The target was a cupin domain-containing protein from Frisingicoccus sp.: MAVNIINWDELDWEPIREKMRKKCFNPSGCTIQIAEIEKGHTPGPHKHIYEQIAYILQGECDFYVDGYPYHMTPGTIMAIPPMSEHYIVATSDETVVNLDVFTPVRPEYKQGEIVRKIIKRPEDEE

The starting design was a minibinder of 82 residues: DEVLDYFLNYKPASYYPQNFKEYLFQVLFYFKRGKSGVSSDVAKEIIEKAEELLKILEKEPSDAEIKKLFEEFQAFLKEKIQ

Folding the sequences together gives this model.
Amino acid sequence: MAVNIINWDELDWEPIREKMRKKCFNPSGCTIQIAEIEKGHTPGPHKHIYEQIAYILQGECDFYVDGYPYHMTPGTIMAIPPMSEHYIVATSDETVVNLDVFTPVRPEYKQGEIVRKIIKRPEDEE
Amino acid sequence: DEVLDYFLNYKPASYYPQNFKEYLFQVLFYFKRGKSGVSSDVAKEIIEKAEELLKILEKEPSDAEIKKLFEEFQAFLKEKIQ
């Protein structure tokens, strides 16, 4: 199997809903998602059987897990148990950048097309 | 079983194909692990039904059709599990 490598800037954004968009990276064992969330978005409570890691790269949010708000700032990481209801609420004027990891892989989340080349790959040799 | 109760009582926010696909992939993951507490034959029936529905969803049925398929699948699950 070839090395699966991307830079996030190579992928285009997929809208989730107003003020929320995402990109996905799907290796074999997990799904990794990066999301941008703007203040004033509509919260989306949900749960699933997948364990989810939430990691805040930028901005601040309250991340609700089973009704309790965990305040998260850049560098904060949380493991959300399977079947726990959760949702994010952006609290900063600065865009929240949240990286999620889901295990196992979520086949319904598809990696977008490469729309800009940054990483040099063997197939790029001329 | 908390996961089985979740599958039996789940109601999506809307009947877009993506919502049903997400539900079906979770069903597949759960029953393919072999820890569901149902017989292997029952698990196989559930897996086959879910895979069949995923193929139907590729044809982008209407929201009304998806709602019907979803409700029928949940009734199927209730029959097989209870």
């Amino acid at each position: 199997m070839a090395v699966n490598i991307i830079n996030w800037d190579e992928l285009d954004w997929e809208p989730i809903r107003e003020k929320m968009r995402k990109k996905c990276f799907n290796p074999s064992g997990c799904t990794i998602q990066i999301a941008e969330i703007e203040k004033g978005h509509t919260p989306g409570p949900h749960k699933h059987i997948y364990e989810q890691i939430a990691y805040i790269l930028q901005g601040e949010c309250d991340f609700y897990v089973d009704g309790y708000p965990y305040h998260m700032t850049p560098g904060t990481i949380m493991a959300i148990p399977p079947m726990s209801e959760h949702y994010i609420v952006a609290t900063s004027d600065e865009t929240v950048v949240n990286l999620d990891v889901f295990t196992p892989v979520r086949p319904e989340y598809k990696q977008g097309e490469i729309v800009r080349k940054i990483i040099k790959r063997p197939e790029d040799e001329e | 079983d908390e996961v089985l109760d979740y599958f039996l009582n789940y109601k999506p926010a809307s009947y877009y194909p993506q919502n049903f696909k997400e539900y079906l992939f979770q069903v597949l993951f759960y029953f393919k692990r072999g820890k569901s507490g149902v017989s292997s034959d029952v698990a196989k029936e559930i897996i086959e039904k879910a895979e069949e529905l995923l193929k139907i969803l590729e044809k982008e049925p209407s929201d009304a059709e998806i709602k019907k398929l979803f409700e029928e699948f949940q009734a199927f699950l209730k029959e097989k599990i209870q």

Every structure and binding outcome described here was computed, and none was measured.

The site lay on target loops that offered nonpolar surfaces at I49, M83, P104 and P107, with charged residues alongside. From the binder's first helix, E2, V3, Y6 and F7 covered target K47, I49 and M83. From its second helix, E22, F25, Q26 and F29 spanned the target's H48 to Y50 and P104 to E108 segments. Each trial made several swaps in the best binder so far, called the reference, which at first was the starting design.

## Trial 1

As a result of E2D, E22D, Q26F and Y30W, predicted affinity fell. In the reference, Q26 lay against target H48, I49 and Y50 and hydrogen-bonded to the I49 backbone, which a phenylalanine side chain cannot do. The shorter aspartates may also have struggled to reach target M83 and R106. The variant could not be placed reliably, so these explanations remained inferences.

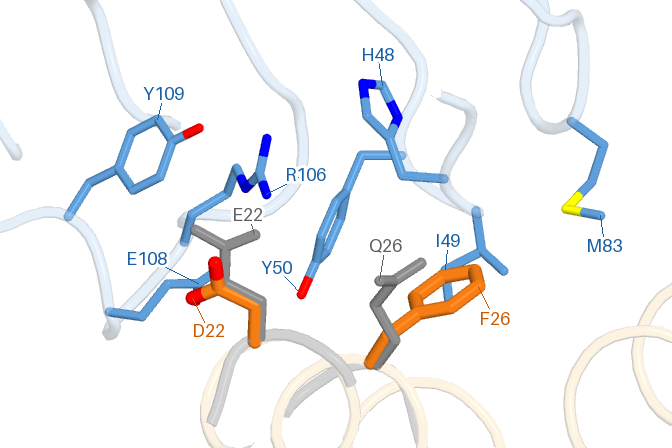
Q26F and E22D overlaid on the reference pose near target H48, I49, Y50 and R106, with old side chains gray, new ones orange and target residues blue. Only one of the repeated predictions is pictured each time, with dashes for its possible hydrogen bonds; the text follows the consensus of the predictions, so the two can differ.

## Trial 2

The modelled grip of the E22A, F25A and Q26N variant loosened. The alanines removed the carboxylate that had paired with target R106 and the ring that had covered target P107 and E108, while asparagine shortened the reach toward target I49. No dependable pose emerged to show which loss mattered.

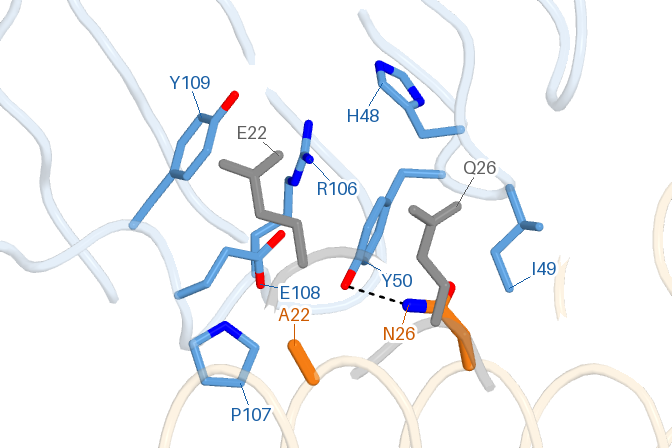
Q26N and E22A beside target H48, I49, Y50, R106 and E108.

## Trial 3

Benchmarked against the reference, the E2A, F7M, E22Q and F29E variant ranked lower for predicted binding. Binder F29 had rested on target I49 and P104, a nonpolar patch where burying a glutamate would probably be costly. E22Q also removed the charge facing target R106. The new contacts were too uncertain to test either idea.

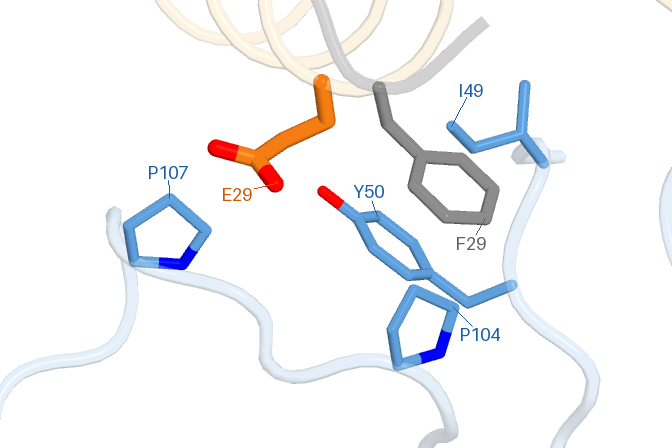
F29E among target I49, Y50, P104 and P107.

## Trial 4

With V3R, F7L and F25W, some computed affinity was lost. Binder V3 had fitted against target I49 and M83, where a long, charged arginine seemed a poor match. The other swaps resized side chains that had met target I49, P107 and E108. The pose was unresolved, and the starting design remained the reference.

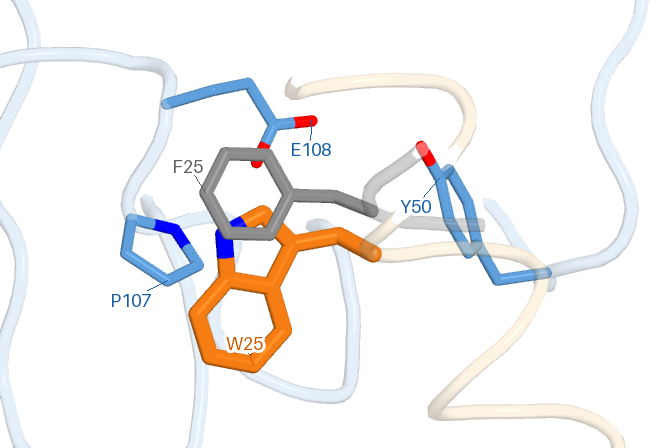
F25W near target Y50, P107 and E108.

## Trial 5

The predicted grip of the F25Y and F29V variant tightened. Binder Y25 kept a ring against target P107 and E108, while the smaller V29 retained target I49 and P104 and added P107. Binder R33 also settled onto target P104.

Two polar links disappeared: the hydrogen bond from binder Q18 to the target E108 backbone, and the salt bridge from binder E22 to target R106. A closer fit around the prolines may have outweighed them. Both swaps were carried forward.

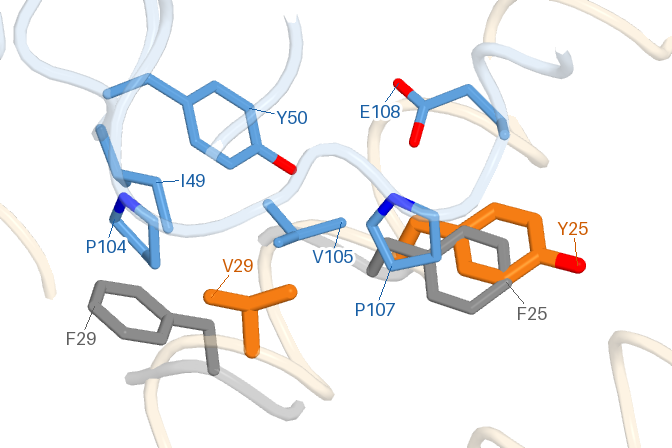
F29V and F25Y against target I49, P104, P107 and E108.

## Trial 6

Compared with the new reference, the Y6F and V29F variant ranked lower for modelled binding. Binder F6 kept target M83 and also touched K47. With phenylalanine back at position 29, the binder's Q18 and E22 links returned, but position 29 lost target P107 and binder R33 left target P104. This reversal supported the idea that fit around the prolines mattered more, although Y6F prevented a clean comparison.

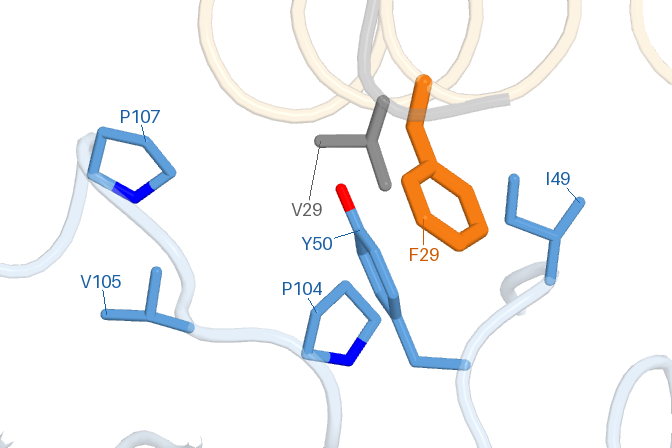
V29F beside target I49, P104 and P107.

## Trial 7

As a result of P17F, Y23I and F70L, predicted affinity was gained. These positions lay in a binder loop, the second helix and the fourth helix, and none touched the target consistently before or after. Binder Y6 recovered a hydrogen bond to the target K47 backbone, perhaps through an adjustment of the fold, but direct contacts did not explain the gain. All three swaps entered the reference.

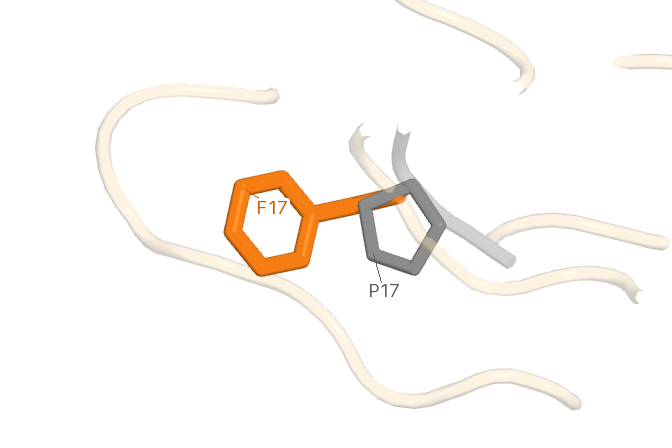
P17F in the binder loop, with no target residue near enough to draw.

## Trial 8

The computed grip of the Y6F, S36G, K44Q and L54I variant tightened. Binder F6 still lay on target K47 and M83 but gave up the backbone hydrogen bond, which was evidently dispensable here. The other swaps, in a loop and the third helix, made no lasting target contact.

The interface also widened, as binder Y15 met target P45 and hydrogen-bonded to target E85, and binder F17 reached target R17. This added surface plausibly helped, though no single swap could be credited. All four were kept.

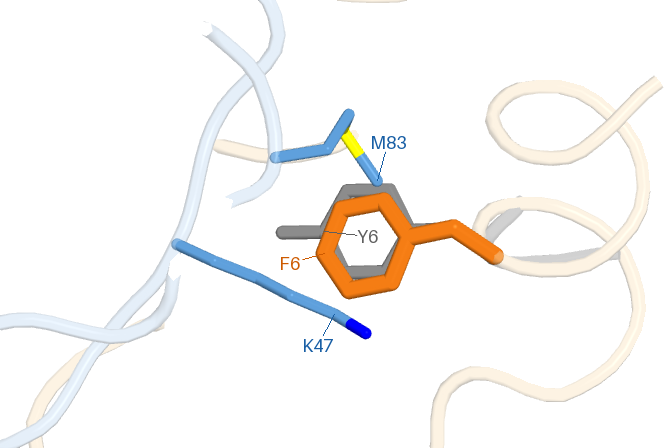
Y6F against target K47 and M83.

## Trial 9

Set against that reference, the E2R, F6E and F7L variant ranked far lower for predicted binding. Position 2 let go of target M83, binder E6 only grazed target K47 and M83, and binder L7 only brushed target I49 and M83. The binder shifted, and its Y15 and F17 contacts vanished. Stripping two rings from the first helix while changing its charges probably undermined a support for the wider interface.

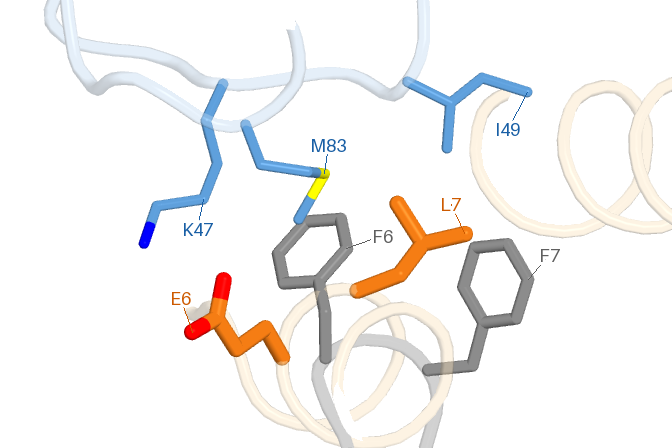
F6E and F7L near target K47, I49 and M83.

## Trial 10

With Q26W and Y30F, much of the expected affinity was lost, and no trustworthy pose was found. Binder Y30 had scarcely reached target I49, whereas Q26 had nestled against target H48 to Y50 and bonded to the backbone there. Replacing that slender amide with a bulky indole was the likelier cause, though it was not tested alone.

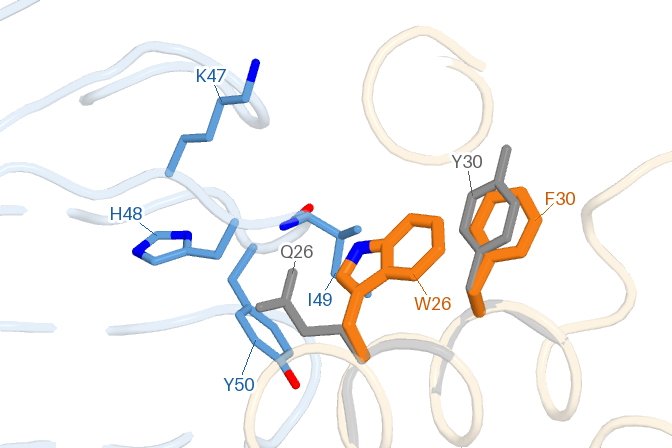
Q26W and Y30F overlaid on the reference pose beside target K47, H48, I49 and Y50.

## Trial 11

The modelled grip of the L4I, Y16P and I81V variant tightened. None of these positions, in the first helix, loop and fourth helix, held a target contact before or after. Binder E22 regained its salt bridge to target R106 while approaching the like-charged target E108, and binder Y15 lost its hydrogen bond to target E85.

Proline restricts the backbone and might have steadied the loop between binder Y15 and F17, but the contacts did not establish a cause. This variant became the reference.

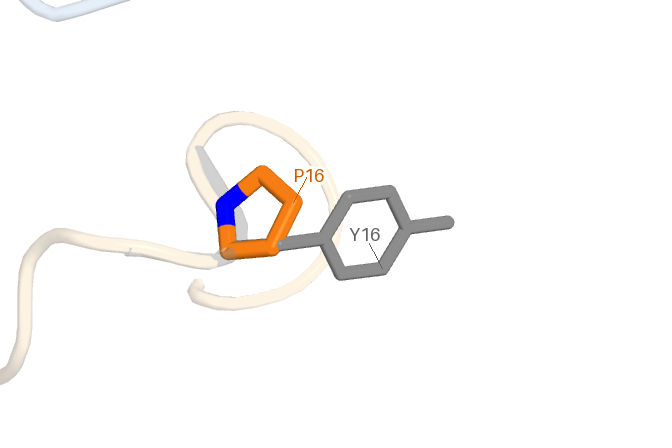
Y16P in the binder loop, with no target residue within drawing range.

## Trial 12

Benchmarked against the reference, the E22F, Y25A and R33L variant ranked far lower for computed binding. Binder F22 met target H48 in place of the R106 salt bridge, A25 kept target E108 but lost P107, and L33 hardly reached target P104. The pose moved, separating binder Y15 from target H46 and K47, and binder F17 from target R17. Together, the swaps appeared to release the second helix from the target's proline-bearing loop.

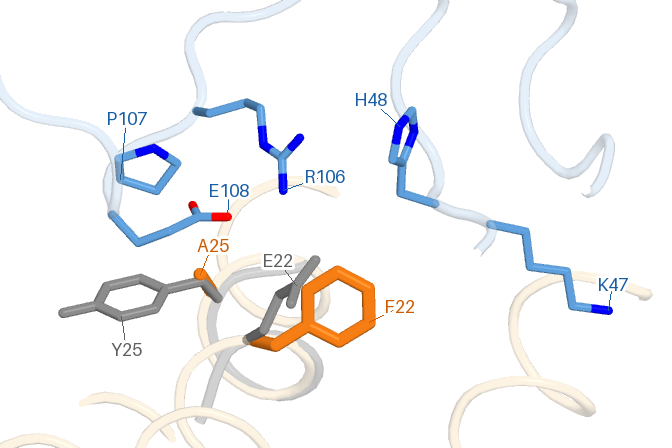
Y25A and E22F near target H48, R106, P107 and E108.

## Trial 13

As a result of P16K, F17P, V29T and Q44K, predicted affinity declined. Binder F17 had covered target R17, T42 and G44, and proline kept none of these contacts. Its neighbors Y15 and Q18 also left target H46.

Threonine at position 29, similar to valine in shape but more polar, held target I49 and P104 but lost Y50 and P107. Either region could have contributed, while binder positions 16 and 44 stayed off the target.

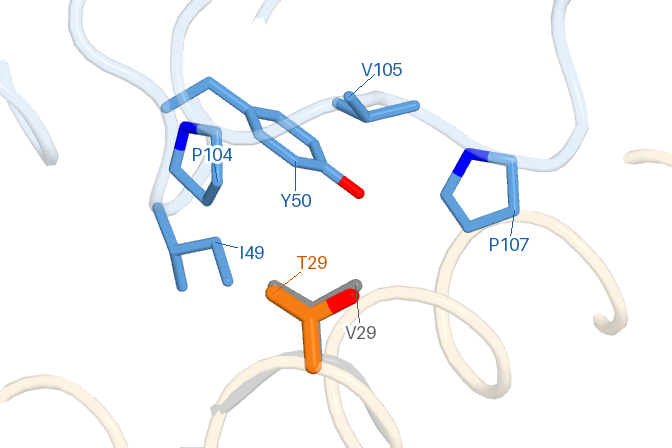
V29T among target I49, Y50, P104 and P107.

## Trial 14

The expected grip of the E2K and F7V variant loosened sharply. Binder K2 only skimmed target M83, where glutamate had packed, and V7 lost the ring's light touch on target I49. Farther away, binder Y15 left target H46 and K47, and binder F17 left target R17. As in trial 9, changes to the first helix seemed to unsettle the loop.

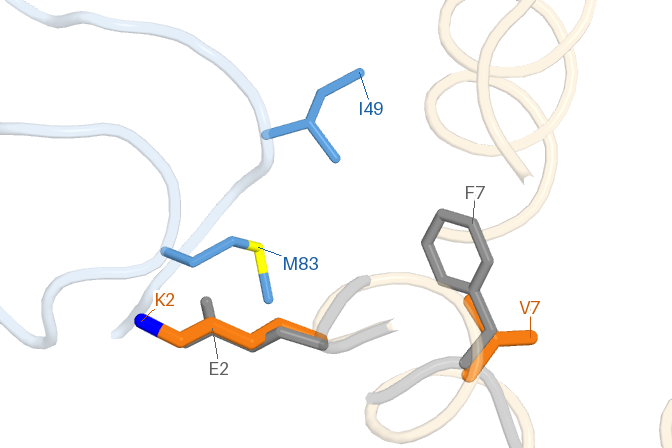
E2K and F7V near target I49 and M83.

## Trial 15

Relative to the reference, the F17L and E22K variant ranked far lower for modelled binding. Lysine put a positive charge where glutamate had paired with target R106, and leucine removed the flat ring that had lain on target R17, T42 and G44. Repulsion and poorer packing were both plausible, but there was no reliable pose to confirm them.

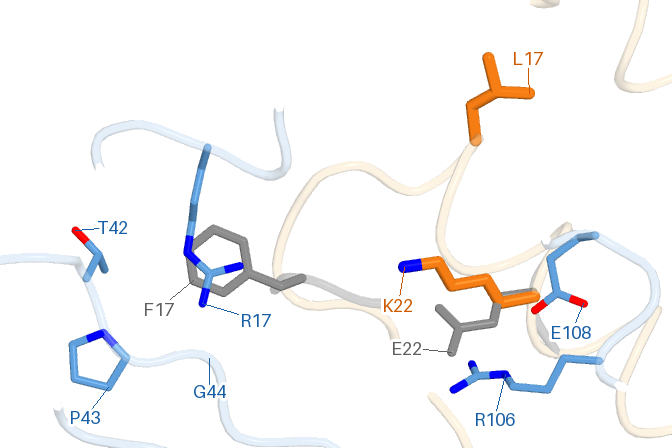
E22K and F17L overlaid on the reference pose near target R17, T42, G44, R106 and E108.

## Trial 16

With E2D and F7Y, computed affinity dropped steeply. Both swaps were chemically modest, shortening the acid beside target M83 and adding a hydroxyl near target I49. This face of the first helix may have had little tolerance for altered reach or polarity, but the variant's placement was uncertain and the size of the loss went unexplained.

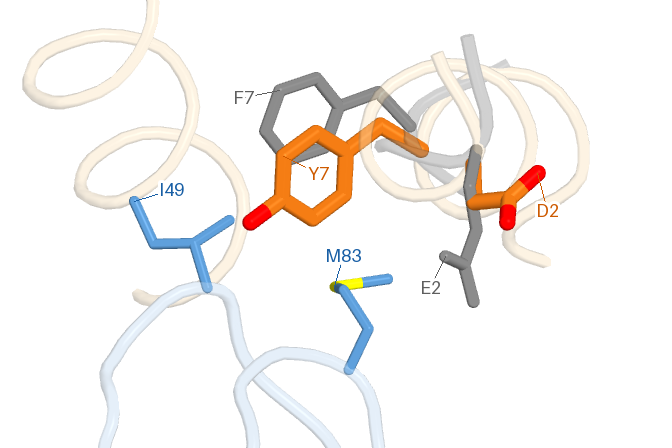
E2D and F7Y overlaid on the reference pose beside target I49 and M83.

## Trial 17

The predicted grip of the E2Q and Y30H variant loosened. Binder Q2 still rested on target M83, but the smaller, more polar H30 only grazed target I49, which Y30 had packed against in this reference. Binder E22 also lost its salt bridge to target R106 and moved away from target E108. The weaker packing and missing bridge may both have counted, and the swaps were discarded.

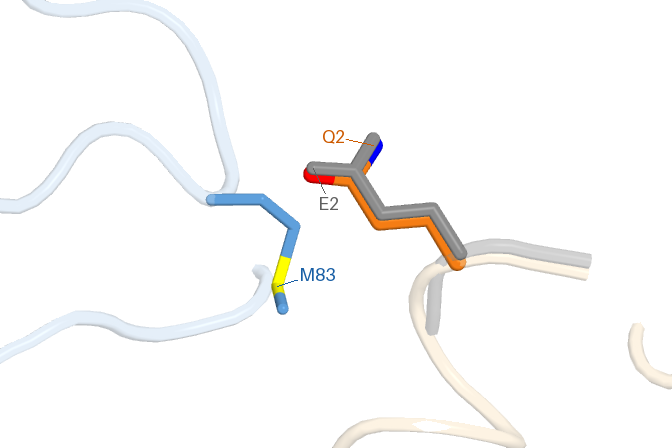
E2Q beside target M83.

## The resulting design

The best design was the trial 11 variant, which ranked far above the start for predicted binding: DEVIDFFLNYKPASYPFQNFKEILYQVLVYFKRGKGGVSSDVAQEIIEKAEELIKILEKEPSDAEIKKLLEEFQAFLKEKVQ

It carried L4I, Y6F, Y16P, P17F, Y23I, F25Y, F29V, S36G, K44Q, L54I, F70L and I81V, and its interface was modelled with confidence.

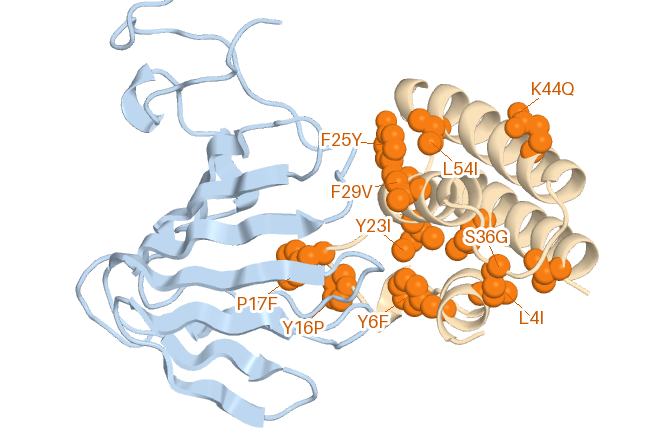
The final complex, with the target pale blue, the binder pale orange and side chains that differ from the start as orange spheres.

Because swaps always came in groups, preferences at single positions remained inferences. On the binder's second helix, the predictions favored glutamine at 26 to bond with the target I49 backbone, and a compact, nonpolar valine at 29 against target I49, Y50, P104 and P107. Around these, they favored E22 opposite target R106, an aromatic ring at 25 over target P107 and E108, Y30 on target I49, and R33 on target P104.

On the first helix, the favored set was E2, a small nonpolar V3 and phenylalanines at 6 and 7, facing target K47, I49 and M83. In the binder loop, aromatic Y15 and F17 extended the interface to target H46, E85, R17, T42 and G44, while Q18 bonded to the target K47 backbone.

The predictions disfavored variants that put charge at binder positions 3, 6 or 29, resized Q26, removed the rings at 17 or 25, or replaced E2, F7 or E22, even with close chemical relatives.